The starting design is an antibody Fv, with a VH and a VL chain, set against the strands of a lipoyl-binding domain-containing protein from Lacticaseibacillus saniviri. Its effects on binding, like all the structures here, are a model's best guesses rather than measurements.

Target: MAYFWQEEQADGTTKLGLTTEAQEELGQIKFVDLPDIGDQVTVDEPLFAVEAEKAVLDLDSPITGQVMQVHAALADQPELLNDMSQKQNWVVTVKQPK

Starting design: VH: EVQLQESGPSLVKPSQTLSLTCSVTGDSSTSRISSWIRKFPGNKLEYMGYIFYSGYTSYHPSLKSRISITRDTSKNQYYLQLNSVTTEDTATYYCARNLGRYWGQGTSVTVSS VL: DIVLTQSPATLSVTPGDSVSLSCRASQSVSYYLHWYQQKSHESPRLLIKYASTLMSGIPSRFSGSGSGTDFTLSINSVETEDFGMYFCQQNYTAAITFGGGTKLEIK

Modelled complex:
Amino acid sequence: MAYFWQEEQADGTTKLGLTTEAQEELGQIKFVDLPDIGDQVTVDEPLFAVEAEKAVLDLDSPITGQVMQVHAALADQPELLNDMSQKQNWVVTVKQPK
Amino acid sequence: EVQLQESGPSLVKPSQTLSLTCSVTGDSSTSRISSWIRKFPGNKLEYMGYIFYSGYTSYHPSLKSRISITRDTSKNQYYLQLNSVTTEDTATYYCARNLGRYWGQGTSVTVSS
Amino acid sequence: DIVLTQSPATLSVTPGDSVSLSCRASQSVSYYLHWYQQKSHESPRLLIKYASTLMSGIPSRFSGSGSGTDFTLSINSVETEDFGMYFCQQNYTAAITFGGGTKLEIK
Repeated sequence: MAYFWQEEQADGTTKLGLTTEAQEELGQIKFVDLPDIGDQVTVDEPLFAVEAEKAVLDLDSPITGQVMQVHAALADQPELLNDMSQKQNWVVTVKQPK
Repeated sequence: EVQLQESGPSLVKPSQTLSLTCSVTGDSSTSRISSWIRKFPGNKLEYMGYIFYSGYTSYHPSLKSRISITRDTSKNQYYLQLNSVTTEDTATYYCARNLGRYWGQGTSVTVSS
Repeated sequence: DIVLTQSPATLSVTPGDSVSLSCRASQSVSYYLHWYQQKSHESPRLLIKYASTLMSGIPSRFSGSGSGTDFTLSINSVETEDFGMYFCQQNYTAAITFGGGTKLEIK
């Protein structure tokens, strides 16, 4: 299952957020553990962690690169990941290596 | 290369508290969930609980009254406390990351008078 | 707790045989089921994540299948280094559990 939608940004980074399929599979997100800006993430290795109504897991990154932005509001409002809007259910932006 | 190493006593008396340390070295960007798992005599595994990098914890219900998992991010260490141990807590204790993707070598703990 | 029941408890085989190990969950765990190998005097090693995804560095003779409540780990042409314990594990709930294990031993 694809947990993340991907959207290319004008600055060349890729934004990652939670797909509708992932929202339905996980249910209500209770807690998220976000990476820090500057962290390296690797395709098929953990990107961030969740505890949700229906699962607890590290969610693997679909891409390799450096975290450039983090949706910091998720620390206090993890339910934003259940929002239908991509403006709210995003997690990070990642700069891929050239 | 993530490396985990358990440390602590190999012998604990009944009713005492078992305290173990997991020391983590290597790349810290791969996983944000650290866990304690134990293996009993007879090859039975029990997932004891986990802690997120932020400090959020969750414990197996059967242990919830006597377990504590904590961490010190400045030392890159995670800790297990298990209160009021009995001989049934005799096991090999493992720390793990990514819910079991990476394991320490294990430390054998015997609970005996 | 979600109980994971592994069968058989022991499987005695000759190298070259192909085998299947069963893991059954007491309620659906979707695909949040993982397989570990533990050889004598070693720590467990993750073989298969999410029912069927083979971990990097694990030989292709290992495969996993199933979803919901019924899962299978298959080893095509067992090699001598494959003998040991095999465990399934679910993380569909915060109360993470392991199966009781299957011992794969030389006949």

Residues are numbered sequentially along each chain, and any without a VH or VL label belong to the target.

VH Phe52, in CDR-H2, lies across Phe31, Asp33, Ala49, Val50, Glu51 and Val56. Nearby, VH Tyr50 and VH Tyr56 hydrogen bond to Glu51. In CDR-H1, VH Arg32 forms a salt bridge with Asp33, and VH Ile33 rests on Ala49, Leu57 and Asp58. CDR-H3 puts VH Leu99 against Leu57 and pairs VH Arg101 with Glu45. VL Asn91 and VL Tyr92 make backbone hydrogen bonds with Val56 and Ala55, while CDR-L1 reaches Tyr3 and Glu25.

Each step tests a swap on the working design, the best one so far.

Problem: What does VH S31L do in CDR-H1?

Solution: It is predicted to be tolerated. The serine only grazes Pro46 and Asp58, and the leucine finds no lasting partner, while VL Tyr32 loses touch with Leu57. The added hydrophobic bulk apparently buys nothing, so the serine stays.

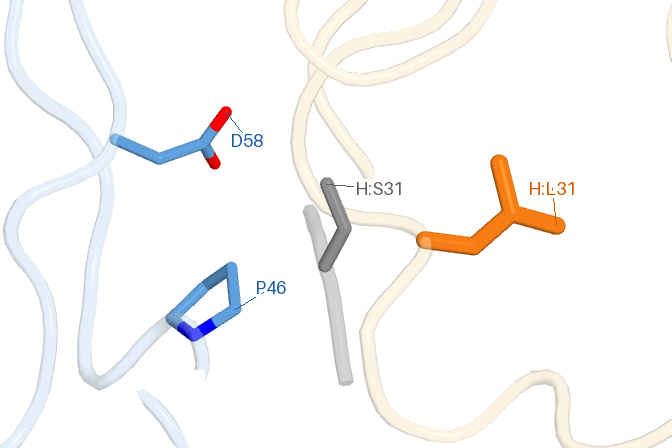
VH S31L near Pro46 and Asp58, with the old side chain in gray, the new one in orange and target residues in blue. In every panel, a dashed line is a polar contact in that particular model; the discussion ignores those that don't recur across predictions.

Problem: How does VH S54R, a positive charge in CDR-H2, fare?

Solution: The prediction shows little change. Arginine keeps the serine's backbone hydrogen bond to Asp33 and leans against that residue, but forms no salt bridge. Elsewhere, VH Ile33 loses its contact with Leu57. The swap is not kept.

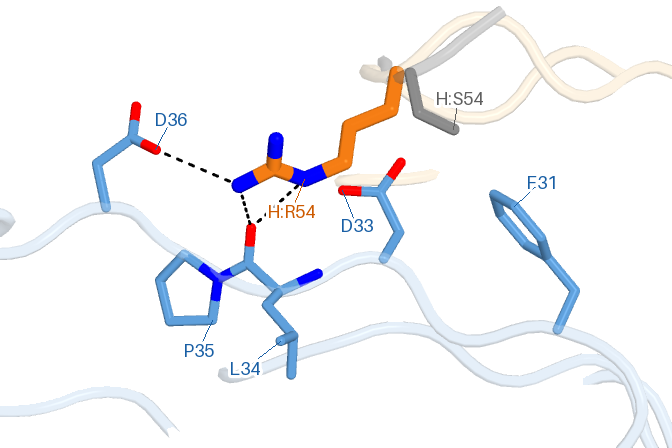
VH S54R with Phe31, Asp33, Leu34, Pro35 and Asp36.

Problem: What happens with VH Y56E, further along that loop?

Solution: This swap is expected to hurt. Tyrosine lies against Phe31 and Glu51 and hydrogen bonds to the latter. Glutamate keeps only the Phe31 contact, and VH Phe52 loses Val56. An acid is probably a poor partner for Glu51, since both normally carry a negative charge.

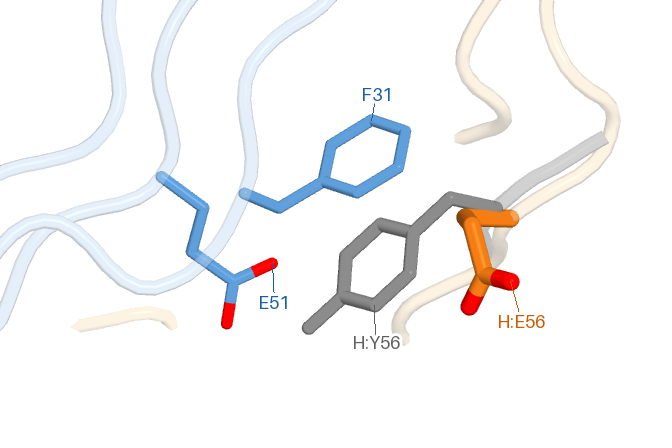
VH Y56E beside Phe31 and Glu51.

Problem: What is the effect of VH L99R in CDR-H3?

Solution: It is predicted to be severely damaging. The leucine sits against Leu57, a simple hydrophobic pairing. With arginine, the model cannot place the binder reliably, so there are no new contacts to read. A long, charged side chain plausibly suits this nonpolar spot badly, even with Asp58 and Asp60 nearby.

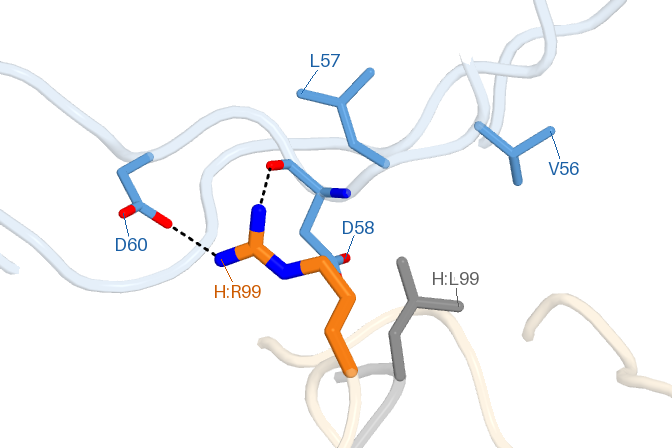
VH L99R with Val56, Leu57, Asp58 and Asp60.

Problem: How does VH F52V, a smaller hydrophobic residue in CDR-H2, compare?

Solution: It comes out far behind in the prediction. Phenylalanine spreads over three strands of the target, from Phe31 across Ala49 to Val56, and the valine version yields no trustworthy binding arrangement. Valine is likely too short to cover that surface. The working design is unchanged.

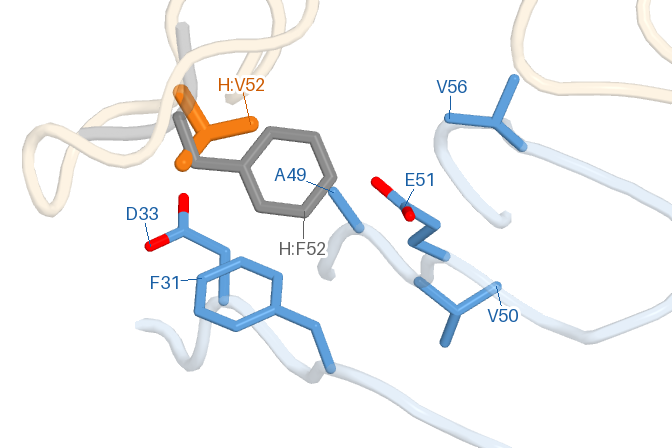
VH F52V among Phe31, Asp33, Ala49, Val50, Glu51 and Val56.

Problem: What comes of VH S29G in CDR-H1?

Solution: It is predicted to be harmless, with no clear gain. Neither residue holds a stable contact with the target. VH Arg101 picks up a salt bridge to Asp60 and a hydrogen bond to the Asp44 backbone, while VH Ile33 loses Leu57. These shifts seem to matter little overall, and the serine remains.

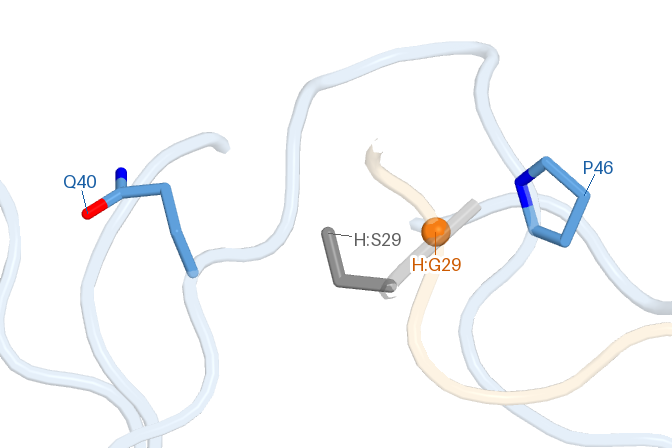
VH S29G with Gln40 and Pro46.

Problem: What does VH Y53D do in CDR-H2?

Solution: It is computed to be favorable. Both residues make a backbone hydrogen bond to Asp33, but aspartate also brings a like charge close to it, which would normally repel. The local contacts therefore do not explain the gain. New contacts elsewhere, VH Thr30 with Pro46 and VL Ala94 with Glu51, may reflect a slightly better seating of the Fv. The swap joins the working design.

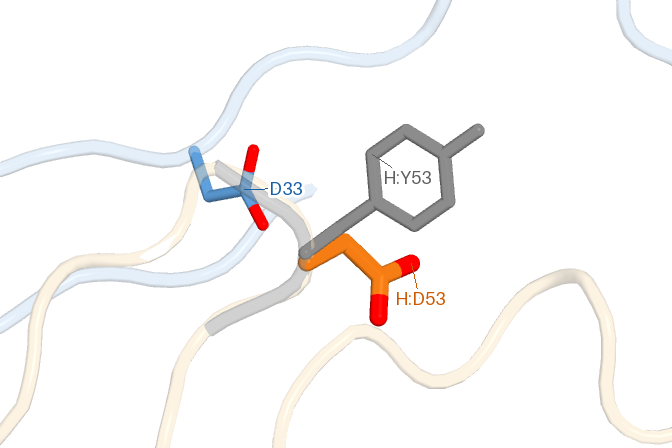
VH Y53D next to Asp33.

Problem: How does VH Y102D, at the end of CDR-H3, turn out?

Solution: It is computed to be unfavorable. The tyrosine just brushes Glu45, and the aspartate makes no persistent contact, although VH Arg101 gains a salt bridge to Asp60. The contacts offer no clear cause. An acid near Glu45 may be unwelcome, or the ring may help support the loop.

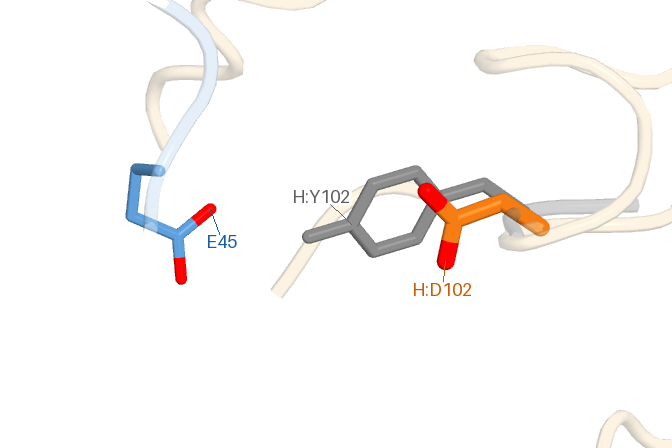
VH Y102D near Glu45.

Problem: What follows from VH T30F, an aromatic ring in CDR-H1?

Solution: The swap is predicted to be harmful. Threonine now nestles against Pro46, whereas the larger phenylalanine hardly reaches it. VH Leu99 gains a contact with Val56, but the salt bridge from VH Arg101 to Glu45 disappears. The compact threonine seems the better fit and stays.

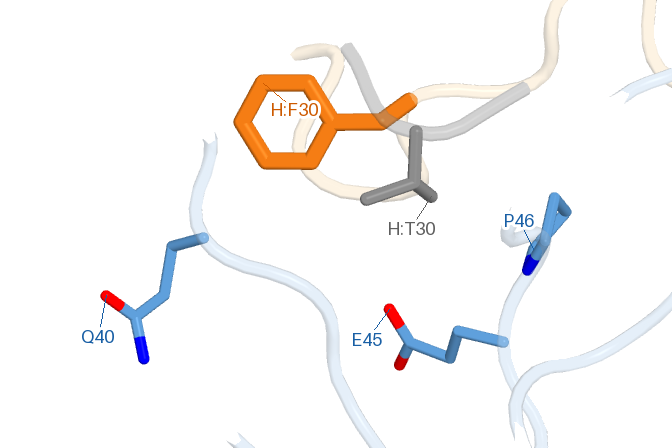
VH T30F with Gln40, Glu45 and Pro46.

Problem: What about VH Y56S, a small polar residue in CDR-H2?

Solution: It is expected to hurt badly. Serine still meets Phe31 but loses both the tyrosine's packing and its hydrogen bond with Glu51, presumably because it is too short. VH Thr30 also loses Pro46, VH Phe52 loses Val56, and VH Arg101 loses Glu45. Since serine is neutral, charge repulsion cannot be the whole story at this position.

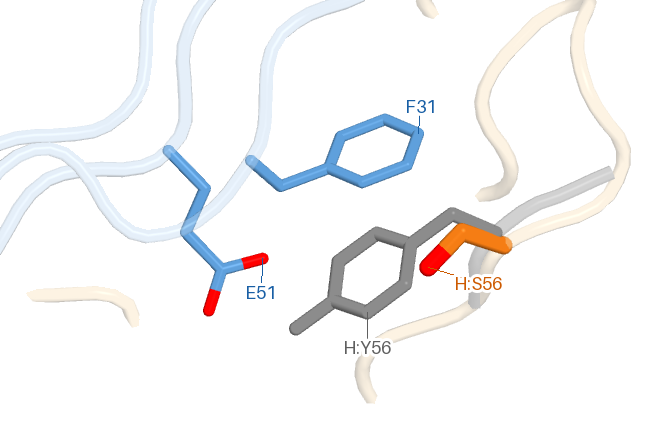
VH Y56S beside Phe31 and Glu51.

Problem: How does VH S31Y fare in CDR-H1?

Solution: It is predicted to be strongly damaging. In the current working design, the serine hydrogen bonds to Asp58. Tyrosine trades that bond for contact with Pro46, and VL Tyr31 loses its hydrogen bond to Tyr3. Leucine was tolerated here when the serine had no such bond, so the cost may come from losing it, from the ring's bulk, or both.

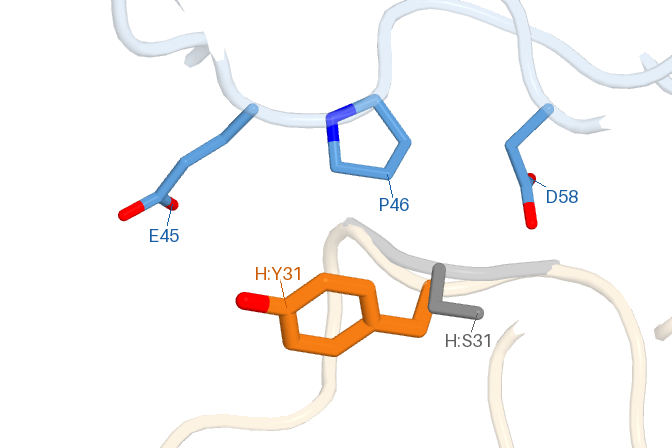
VH S31Y with Glu45, Pro46 and Asp58.

Problem: What is the effect of VH N98I in CDR-H3?

Solution: It comes out behind in the prediction. By now the asparagine only skims Pro46 and Asp58. Isoleucine gains a hydrophobic contact with Val56, but VH Leu99 comes off Leu57 and VH Arg101 loses its salt bridge with Glu45. The branched side chain may shift the loop at its neighbors' expense, so asparagine is retained.

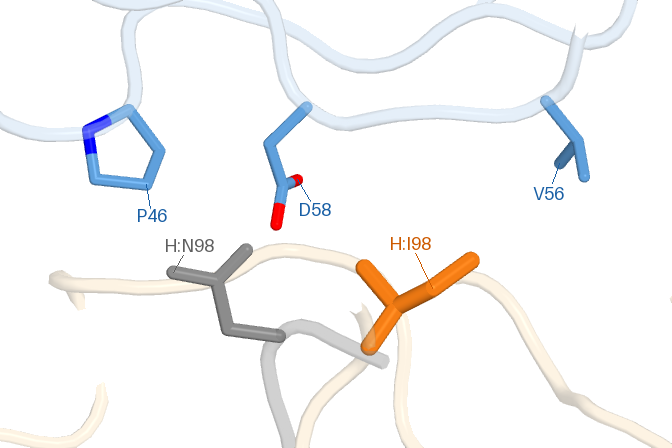
VH N98I with Pro46, Val56 and Asp58.

Problem: What does VH F52V do now that VH Asp53 sits next door?

Solution: It is again computed to be highly unfavorable, and this time the contacts can be read. Valine keeps Phe31 and Asp33 but gives up Ala49, Val50, Glu51 and Val56. VL Ile96 loses Val56 too, and a new hydrogen bond from VH Ser54 to Asp33 does not compensate. This supports the idea that the ring's breadth matters.

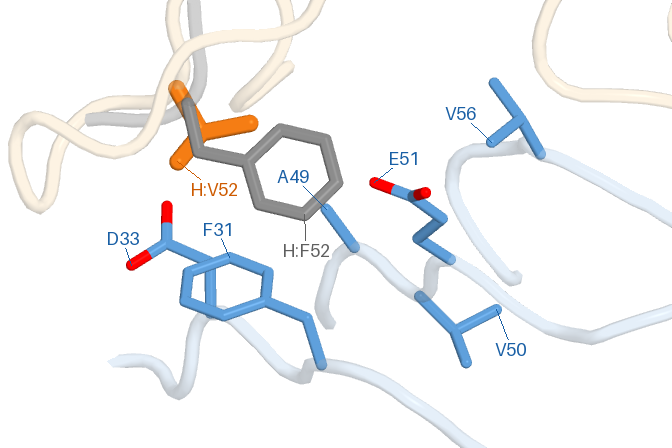
VH F52V among Phe31, Asp33, Ala49, Val50, Glu51 and Val56.

Problem: What comes of VH S54N in CDR-H2?

Solution: It is predicted to be advantageous. Asparagine preserves the serine's backbone hydrogen bond to Asp33, settles against that residue, and adds a hydrogen bond to the backbone of Val32. VH Phe52 now reaches Val32 as well. Arginine also touched Asp33 without benefit, which points to the amide's bond with the target strand as the likely difference. The swap is carried forward.

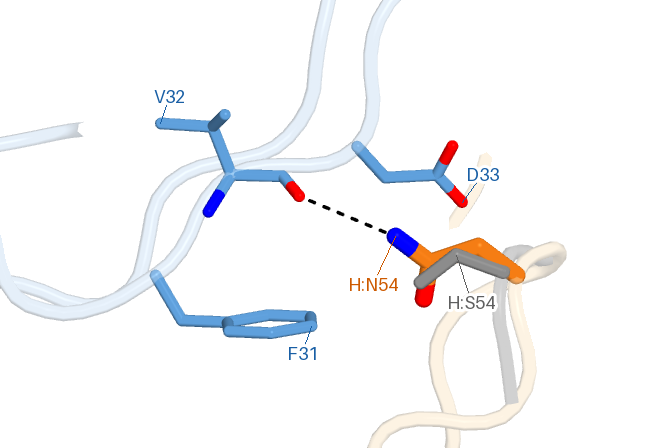
VH S54N with Phe31, Val32 and Asp33.

Problem: How does VH Y56H, a different ring in CDR-H2, compare?

Solution: It comes out ahead in the prediction. Histidine does what tyrosine did, lying against Phe31 and Glu51 and hydrogen bonding to Glu51, so the contacts alone do not account for the gain. Its smaller ring may fit more neatly, or take on some positive charge beside the acid. Both rings keep the Glu51 bond that glutamate and serine lost. Histidine enters the working design.

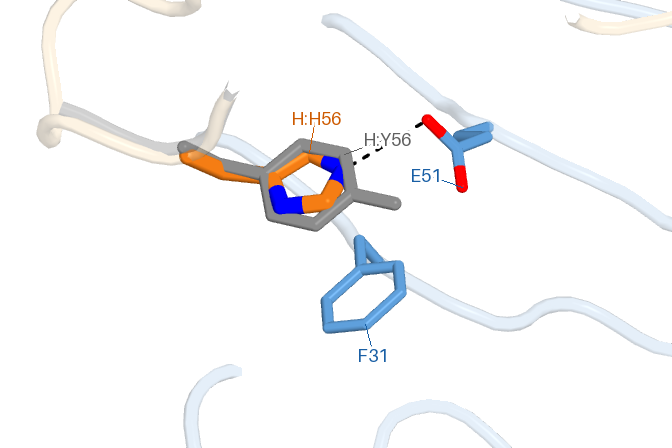
VH Y56H beside Phe31 and Glu51.

Problem: What happens with VH S58I, at the far end of CDR-H2?

Solution: It is predicted to be very harmful. Serine makes only glancing contact with Glu51, while isoleucine presses against Glu51 and Val56. Meanwhile, VH Tyr50 loses its hydrogen bond to Glu51, VH His56 stops packing against that residue, and VH Phe52 loses Val32. The extra bulk probably crowds the polar network around Glu51, and the serine stays.

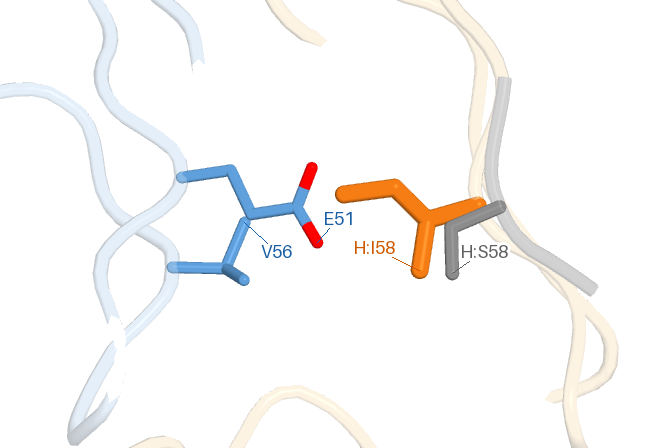
VH S58I with Glu51 and Val56.

The best design overall carries VH Y53D, S54N and Y56H, all in CDR-H2, with VL unchanged. It comes out far ahead of the start in the prediction, with a confidently modelled interface.

Final design: VH: EVQLQESGPSLVKPSQTLSLTCSVTGDSSTSRISSWIRKFPGNKLEYMGYIFDNGHTSYHPSLKSRISITRDTSKNQYYLQLNSVTTEDTATYYCARNLGRYWGQGTSVTVSS VL: DIVLTQSPATLSVTPGDSVSLSCRASQSVSYYLHWYQQKSHESPRLLIKYASTLMSGIPSRFSGSGSGTDFTLSINSVETEDFGMYFCQQNYTAAITFGGGTKLEIK

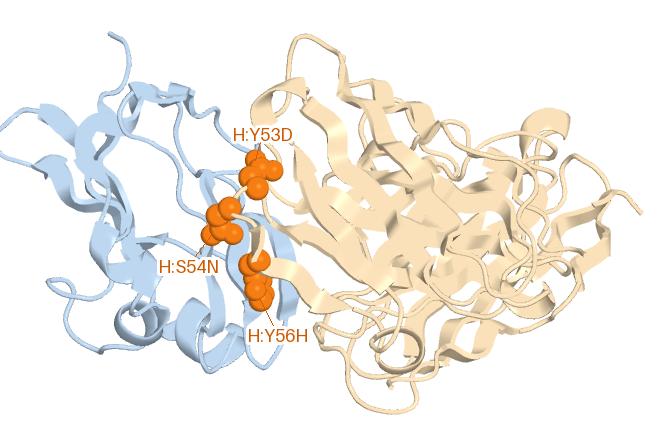
The final complex, with the target in pale blue, the binder in pale orange and the side chains that differ from the start as orange spheres.

For this target, the predictions favor a broad aromatic ring across the strands, as with VH Phe52, and a hydrophobic residue against Leu57, as with VH Leu99. At VH position 56 they favor a ring that can hydrogen bond to Glu51, histidine above tyrosine. At VH 54 they favor an amide that reaches the Val32 backbone, and at VH 53 aspartate over tyrosine, for reasons that remain unclear.

The modelled interface also rests on positions no step changed: VH Arg32 and VH Arg101 pairing with Asp33 and Glu45, VH Ile33 on Ala49 and Leu57, VH Tyr50 bonding to Glu51, and the backbone bonds from VL Asn91 and VL Tyr92 to Val56 and Ala55.

Around these, the predictions favor compact polar residues at VH 30, 31, 58 and 98, where rings or branched hydrophobic side chains bring no gain and usually cost existing contacts. They argue against shrinking the rings at VH 52 and 56 to small side chains, against acids at VH 56 and 102, and against arginine at VH 99, however acidic the surrounding surface looks.